Designing a minibinder against cell division protein BolA

Our target was cell division protein BolA.

Target sequence: MTSEEIEQLVQDSLDLAEVRVSLEGGHASVIAVSERFADMSRVKKQQLVYGPLKPMITSGELHAVSIKTYTPVEWQRQKKLGMLS

Starting minibinder: SEEEEVEEAQERFWPLFQKVLAKNEKGPKKLIELAERVIRKMEENPGNAEKILNYGIKAFKKIAKQQ

Computed backbone of the complex, before any changes:
């Protein structure tokens, strides 16, 4: 299983503006961007992105998942902060 | 407010769920189903968020001990 396959699964299951996945030893780090998150609690956003990943977690293909969610505005700000020293 | 208490309880619960899930080699499906149930119960019963949090913590400990 590759990070690209996980990105595609999440993208196909959810209508998100952007999905980025990195894999390290069965741990997937997911960034999800959507305007949908503007009106959701932090935990509800986590649950939304977890939904498509649950089968891979239950099968053991993924051991752990870290999820970060952003609106497009938040993501733009996050990229700007990451460019600063 | 009750809404703030629910959000606070959920934010305390979710990292614990993630930590338990990451260490659990047995029955991740039960942990995920439990976590979803706890989150939903808090939303359905906002005046009981702390009690529901404590229930979820105890249930996680029980599942983690099952071999």
């Amino acid at each position: 299983m590759t990070s690209e396959e996980i990105e595609q699964l999440v993208q196909d299951s959810l209508d998100l503006a952007e999905v980025r996945v990195s894999l390290e030893g069965g741990h997937a780090s997911v960034i999800a961007v959507s305007e949908r998150f503007a009106d959701m609690s932090r935990v509800k956003k986590q649950q939304l992105v977890y939904g498509p990943l649950k089968p891979m977690i239950t099968s053991g293909e993924l051991h752990a998942v870290s999820i970060k969610t952003y609106t497009p505005v938040e993501w733009q700000r996050q990229k700007k902060l990451g460019m600063l020293s | 407010s009750e809404e703030e208490e629910v959000e606070e309880a959920q934010e305390r619960f979710w990292p614990l769920f993630q930590k338990v899930l990451a260490k659990n080699e047995k029955g991740p499906k039960k942990l995920i189903e439990l976590a979803e149930r706890v989150i939903r119960k808090m939303e359905e019963n906002p005046g009981n968020a702390e009690k529901i949090l404590n229930y979820g913590i105890k249930a996680f400990k029980k599942i983690a001990k099952q071999q």

All the structures and binding effects that follow came from computer prediction, and none was measured at the bench.

Mutant 1. We begin with L21I+P28F, which was predicted to bind much more weakly than the starting design. The binder's L21, in helix 1, and P28, in helix 2, had both rested against the target's I57, with P28 also reaching T58. The mutant could not be placed reliably on BolA. A branched isoleucine or a bulky phenyl ring may have fitted this patch poorly, but the pair did not tell us which.

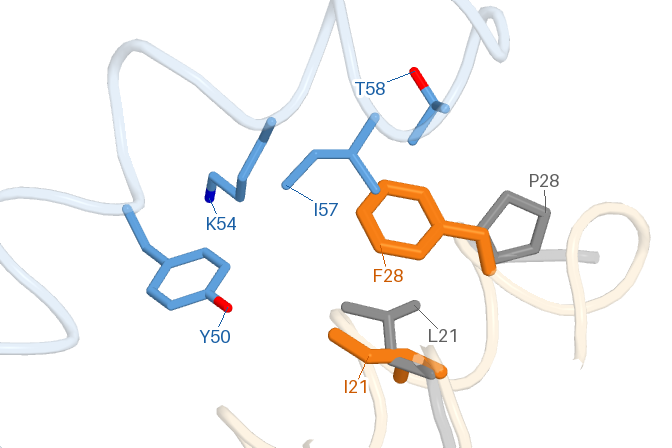
L21I+P28F overlaid on the earlier pose near target Y50, K54, I57 and T58, with old side chains in gray, new ones in orange and target residues in blue. Only one of the repeated predictions is pictured each time, with dashes for its possible hydrogen bonds; the description keeps to bonds found in a majority of the models.

Mutant 2. W14M was expected to reduce affinity sharply. In helix 1, the tryptophan had lain against the target's V43, Q46, Q47 and Y50 and formed a hydrogen bond with Q46. With methionine, no trustworthy binding arrangement emerged. A thin, flexible chain probably could not replace the broad indole ring and its hydrogen bond donor.

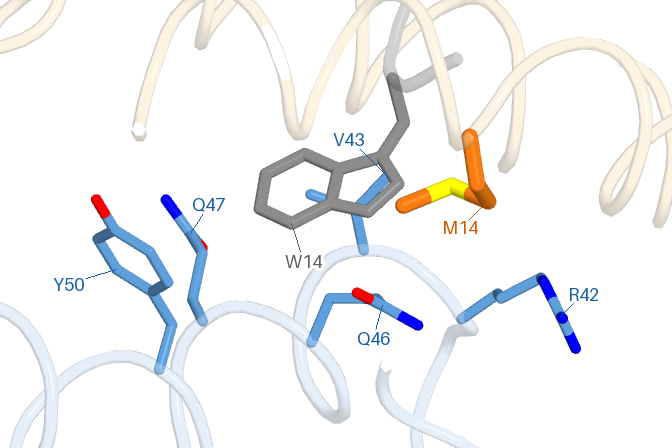
W14M with target R42, V43, Q46, Q47 and Y50.

Mutant 3. For E43I, predicted binding was far weaker. This helix 2 glutamate had formed a salt bridge with the target's K44, and with isoleucine the binder's position became uncertain. The substitution both removed a charge and introduced a branched hydrophobic group, and this mutant alone could not separate those effects.

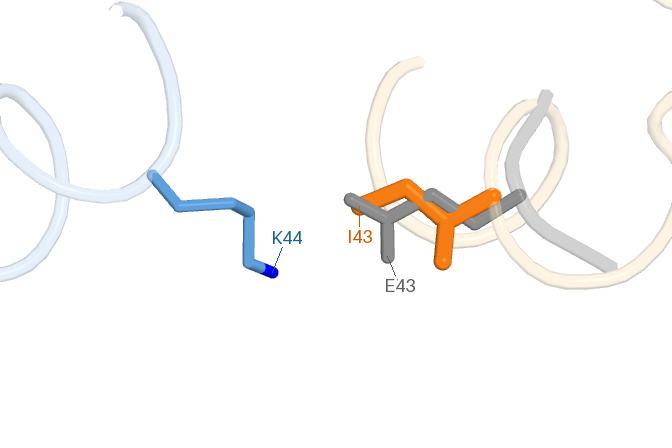
E43I superimposed on the earlier pose beside target K44.

Mutant 4. L21F was expected to be a much weaker binder. The leucine had touched the target's I57, whereas the phenylalanine version gave no dependable complex. Both side chains are hydrophobic, so the size or shape of the ring was the likelier difficulty. The starting design remained the current lead.

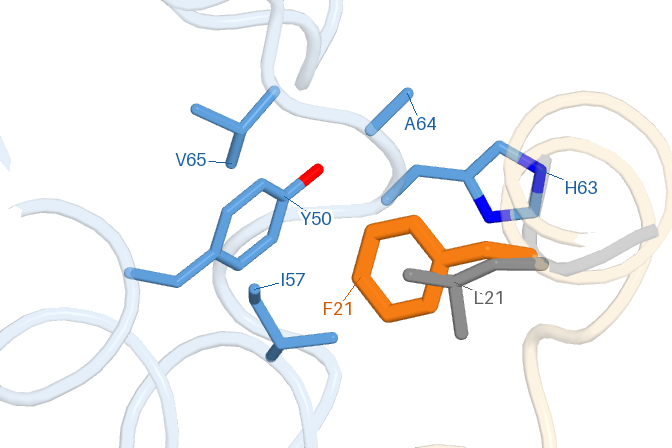
L21F overlaid on the earlier pose, with target Y50, I57, H63, A64 and V65.

Mutant 5. P15R was predicted to bind more tightly, and it became the current lead. Neither residue at this helix 1 position made a lasting contact with BolA. Elsewhere, the binder's W14 lost its contact with target V43, and P28 lost its contact with target I57, so the contacts did not explain the gain. Proline lacks the backbone NH that a helix uses for hydrogen bonding, and replacing it may have steadied the helix beside W14.

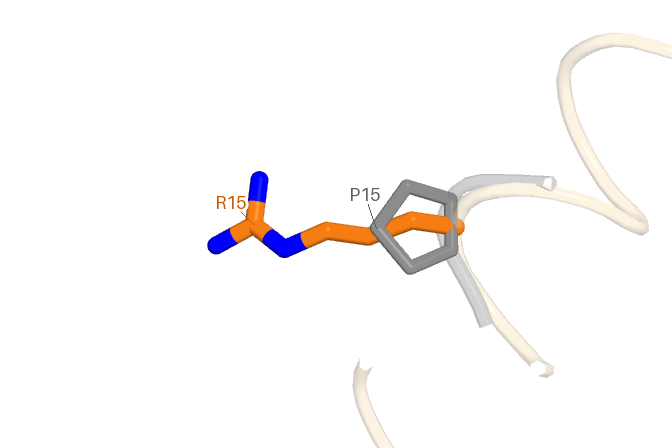
P15R, with no target residue near enough to be drawn.

Mutant 6. With E36I, predicted binding was much weaker than for the current lead. The glutamate, in helix 2, had been paired with the target's K54, and the mutant had no reliable placement. Isoleucine offers nothing to a lysine's positive charge, which suggested that this salt bridge helped position the binder.

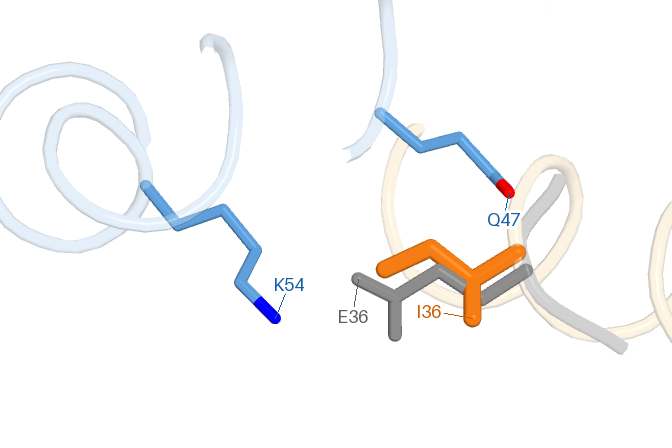
E36I with target Q47 and K54.

Mutant 7. E43A was expected to leave affinity about unchanged, and it was not kept. The salt bridge to the target's K44 disappeared, and alanine made no persistent contact in its place. That bridge therefore looked dispensable. The earlier result with E43I may have owed more to isoleucine's bulk or branching, although that substitution was made before P15R.

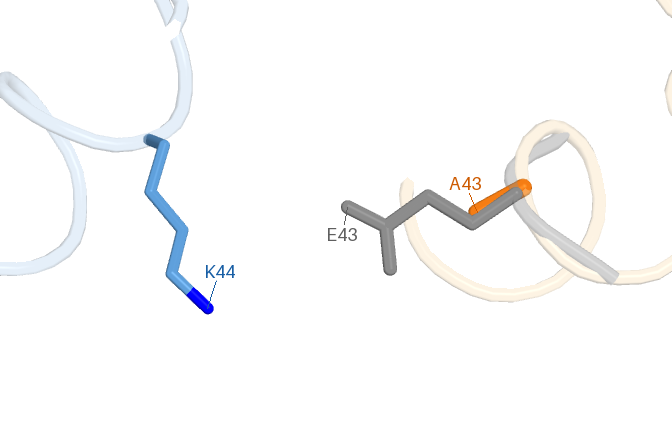
E43A beside target K44.

Mutant 8. E11S+I39R was predicted to bind far more weakly. In helix 1, E11 had lain against the target's R42 and formed a salt bridge with it, while I39 in helix 2 had touched V43. The model could not settle on a convincing complex. Serine removed a complementary charge and arginine put a charge beside a hydrophobic valine, so either or both could have been responsible.

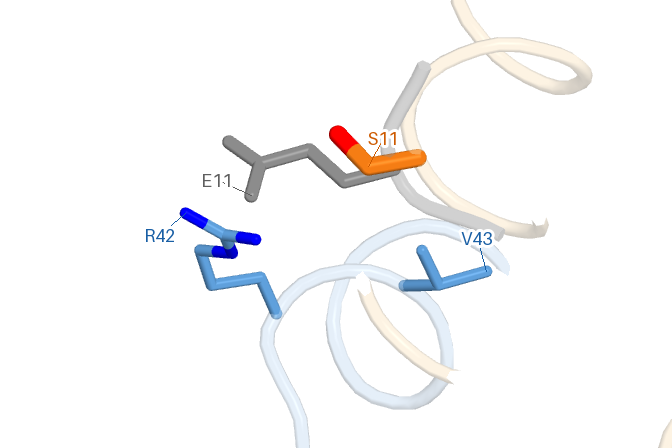
The E11S substitution with target R42 and V43.

Mutant 9. For E25P, predicted binding was essentially the same, and the current lead stayed. In the loop between the binder's helices, E25 had touched the target's H63. Proline gave that up, while the binder's P28 regained its contact with target I57. These changes may have offset each other, or neither may have mattered much.

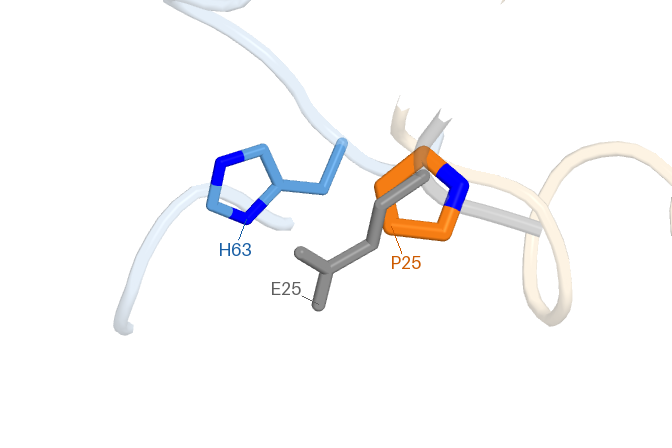
E25P near target H63.

Mutant 10. P28F, now on its own, was expected to reduce affinity. Proline had only grazed the target's I57 and T58, whereas phenylalanine pressed against I57 and H63. However, the binder's W14 lost its hydrogen bond to target Q46. The larger ring may have made its local contacts at the cost of nudging the central tryptophan out of line.

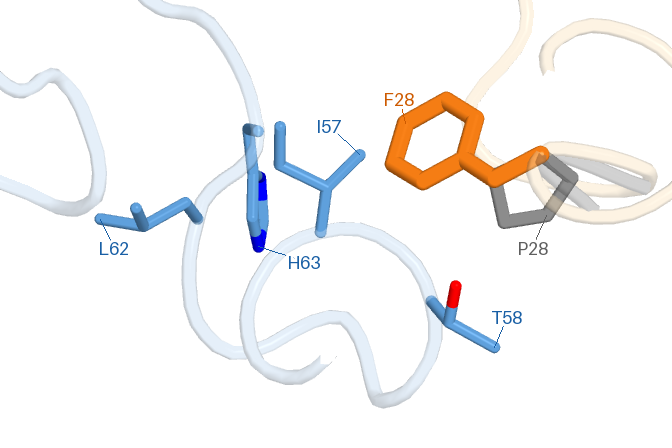
P28F with target I57, T58, L62 and H63.

Mutant 11. L21V was predicted to bind more tightly and took over as the current lead. Leucine had sat against the target's I57, while the shorter valine just brushed Y50, I57 and H63. The binder's Q18 gained a hydrogen bond to the backbone of target V65, and P28 settled against I57, though I32 lost contact with Y50. Taken with the earlier isoleucine and phenylalanine mutants, this suggested that a smaller side chain here let neighbouring residues approach BolA.

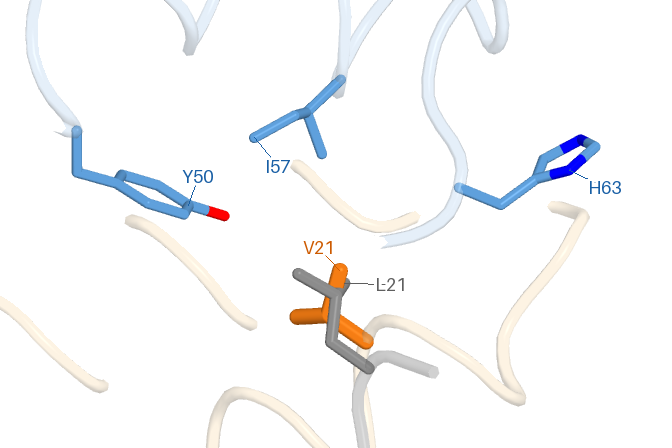
L21V with target Y50, I57 and H63.

Mutant 12. Q10L was expected to be a far weaker binder. This helix 1 glutamine had rested against the target's V43, and with leucine no credible binding mode was found. We might have thought leucine a natural partner for valine, and the contacts did not explain the result. Glutamine's shape or polar tip may have suited the site better.

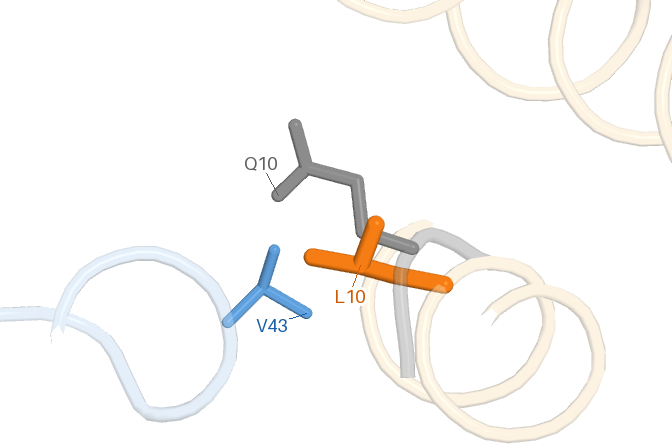
Q10L superimposed on the earlier pose beside target V43.

Mutant 13. For E11Q+E36Q, predicted binding was much weaker. The binder's Q11 still touched the target's R42 and V43, but the salt bridge to R42 was gone. Q36 likewise lost the bridge to K54 and only skimmed that lysine and Q47. Because glutamine is close to glutamate in size, the result pointed to charge, without showing how much each position contributed.

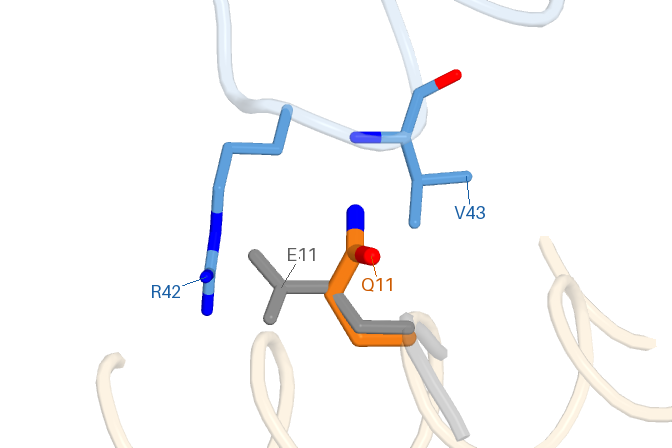
The E11Q substitution with target R42 and V43.

Mutant 14. E36D was predicted to bind about as tightly as the current lead and was not carried forward. Aspartate preserved the salt bridge with the target's K54, and the binder's E43 gained packing against K44. Alongside the isoleucine and glutamine mutants, this suggested that negative charge mattered more than length at position 36.

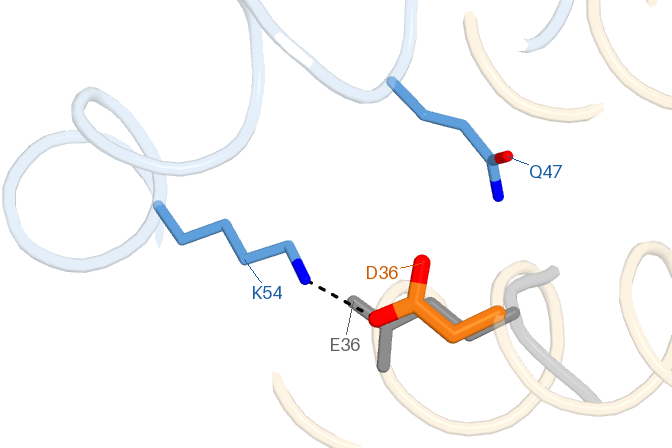
E36D with target Q47 and K54.

Mutant 15. E8D+Q18L was expected to enhance affinity, and both helix 1 substitutions entered the current lead. E8 had made no stable contact, while D8 lightly touched the target's R42. Position 18 traded its hydrogen bond to the V65 backbone for leucine packing against Y50. The binder's W14 also recovered its contact with target V43, and A22 met target A64. Covering the tyrosine ring and bringing an acid near the arginine were both plausible benefits, but neither was tested alone.

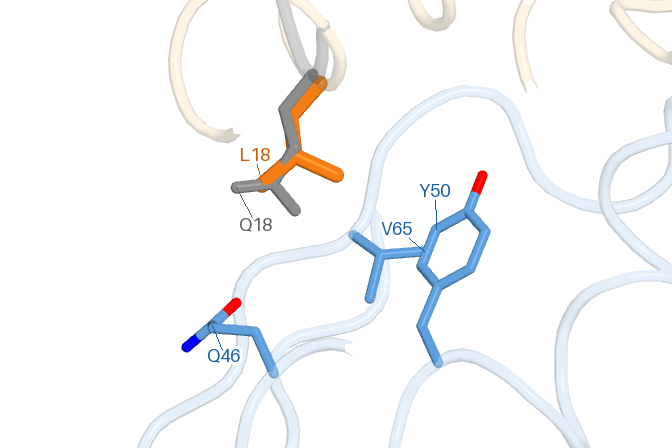
The Q18L substitution with target Q46, Y50 and V65.

Mutant 16. With P28A, predicted binding was stronger, and this became the current lead. Proline had lain against the target's I57 and T58, whereas alanine made only glancing contact with them. Meanwhile, the binder's E25 came to rest against target G60. Since phenylalanine here had been unfavorable, a small side chain may have given the neighbouring loop room to approach.

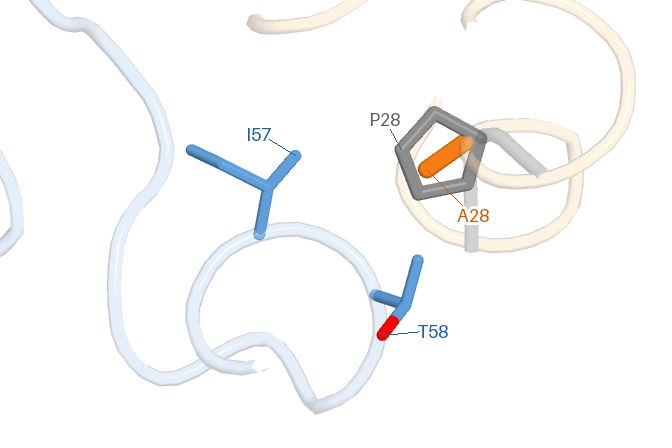
P28A with target I57 and T58.

Mutant 17. W14I was predicted to bind much more weakly. Tryptophan had spanned the target's V43, Q46, Q47 and Y50, but isoleucine reached only R42 and Q46, without the hydrogen bond. The binder shifted, losing its E7 salt bridge to target R42, its Q10 contact with V43 and its F17 contact with Y50. New contacts from I32 to target Q47 and from E36 to V43 evidently did not compensate. As with methionine, hydrophobicity alone seemed unable to replace the indole.

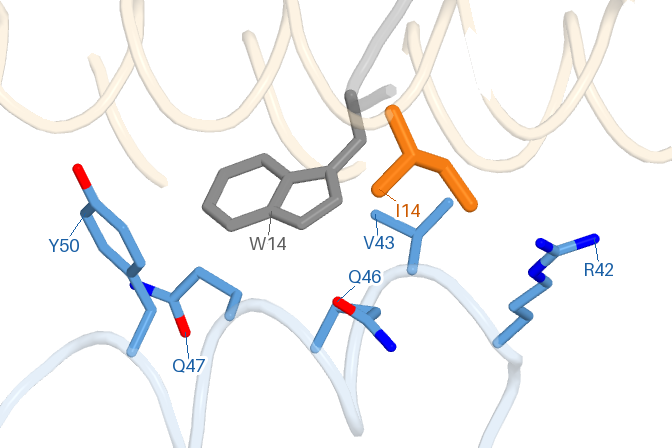
W14I with target R42, V43, Q46, Q47 and Y50.

The best design overall was therefore mutant 16, carrying E8D+P15R+Q18L+L21V+P28A. It was predicted to bind far more tightly than the starting design, and its interface was modelled with confidence.

Final sequence: SEEEEVEDAQERFWRLFLKVVAKNEKGAKKLIELAERVIRKMEENPGNAEKILNYGIKAFKKIAKQQ

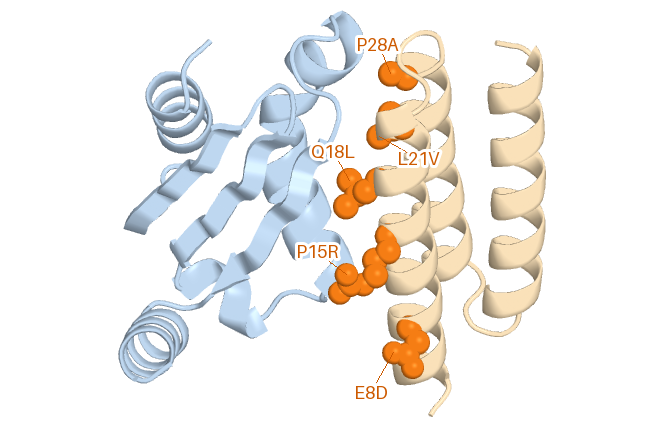
The whole final complex, with BolA in pale blue, the binder in pale orange and side chains that differ from the start as orange spheres.

So what did BolA want from a binder? The predictions favored tryptophan at binder position 14, spread across the target's V43, Q46, Q47 and Y50 and hydrogen bonded to Q46. Around it, the binder's F17, L18 and I32 covered target Y50, with I32 also reaching K54 and I57, while Q10 and I39 met V43. They also favored acids facing the target's basic residues: E7, D8 and E11 paired with R42 in the final model, and either glutamate or aspartate at position 36 served for K54. The bridge from binder E43 to target K44 appeared optional.

Near the target's I57 and T58, the predictions preferred small side chains, valine at binder position 21 and alanine at 28, and away from the interface they preferred arginine to proline at 15. They argued against replacing W14 with an aliphatic residue, putting phenylalanine at 21 or 28, neutralizing E11 and E36 together, or placing leucine at 10 or isoleucine at 36 or 43.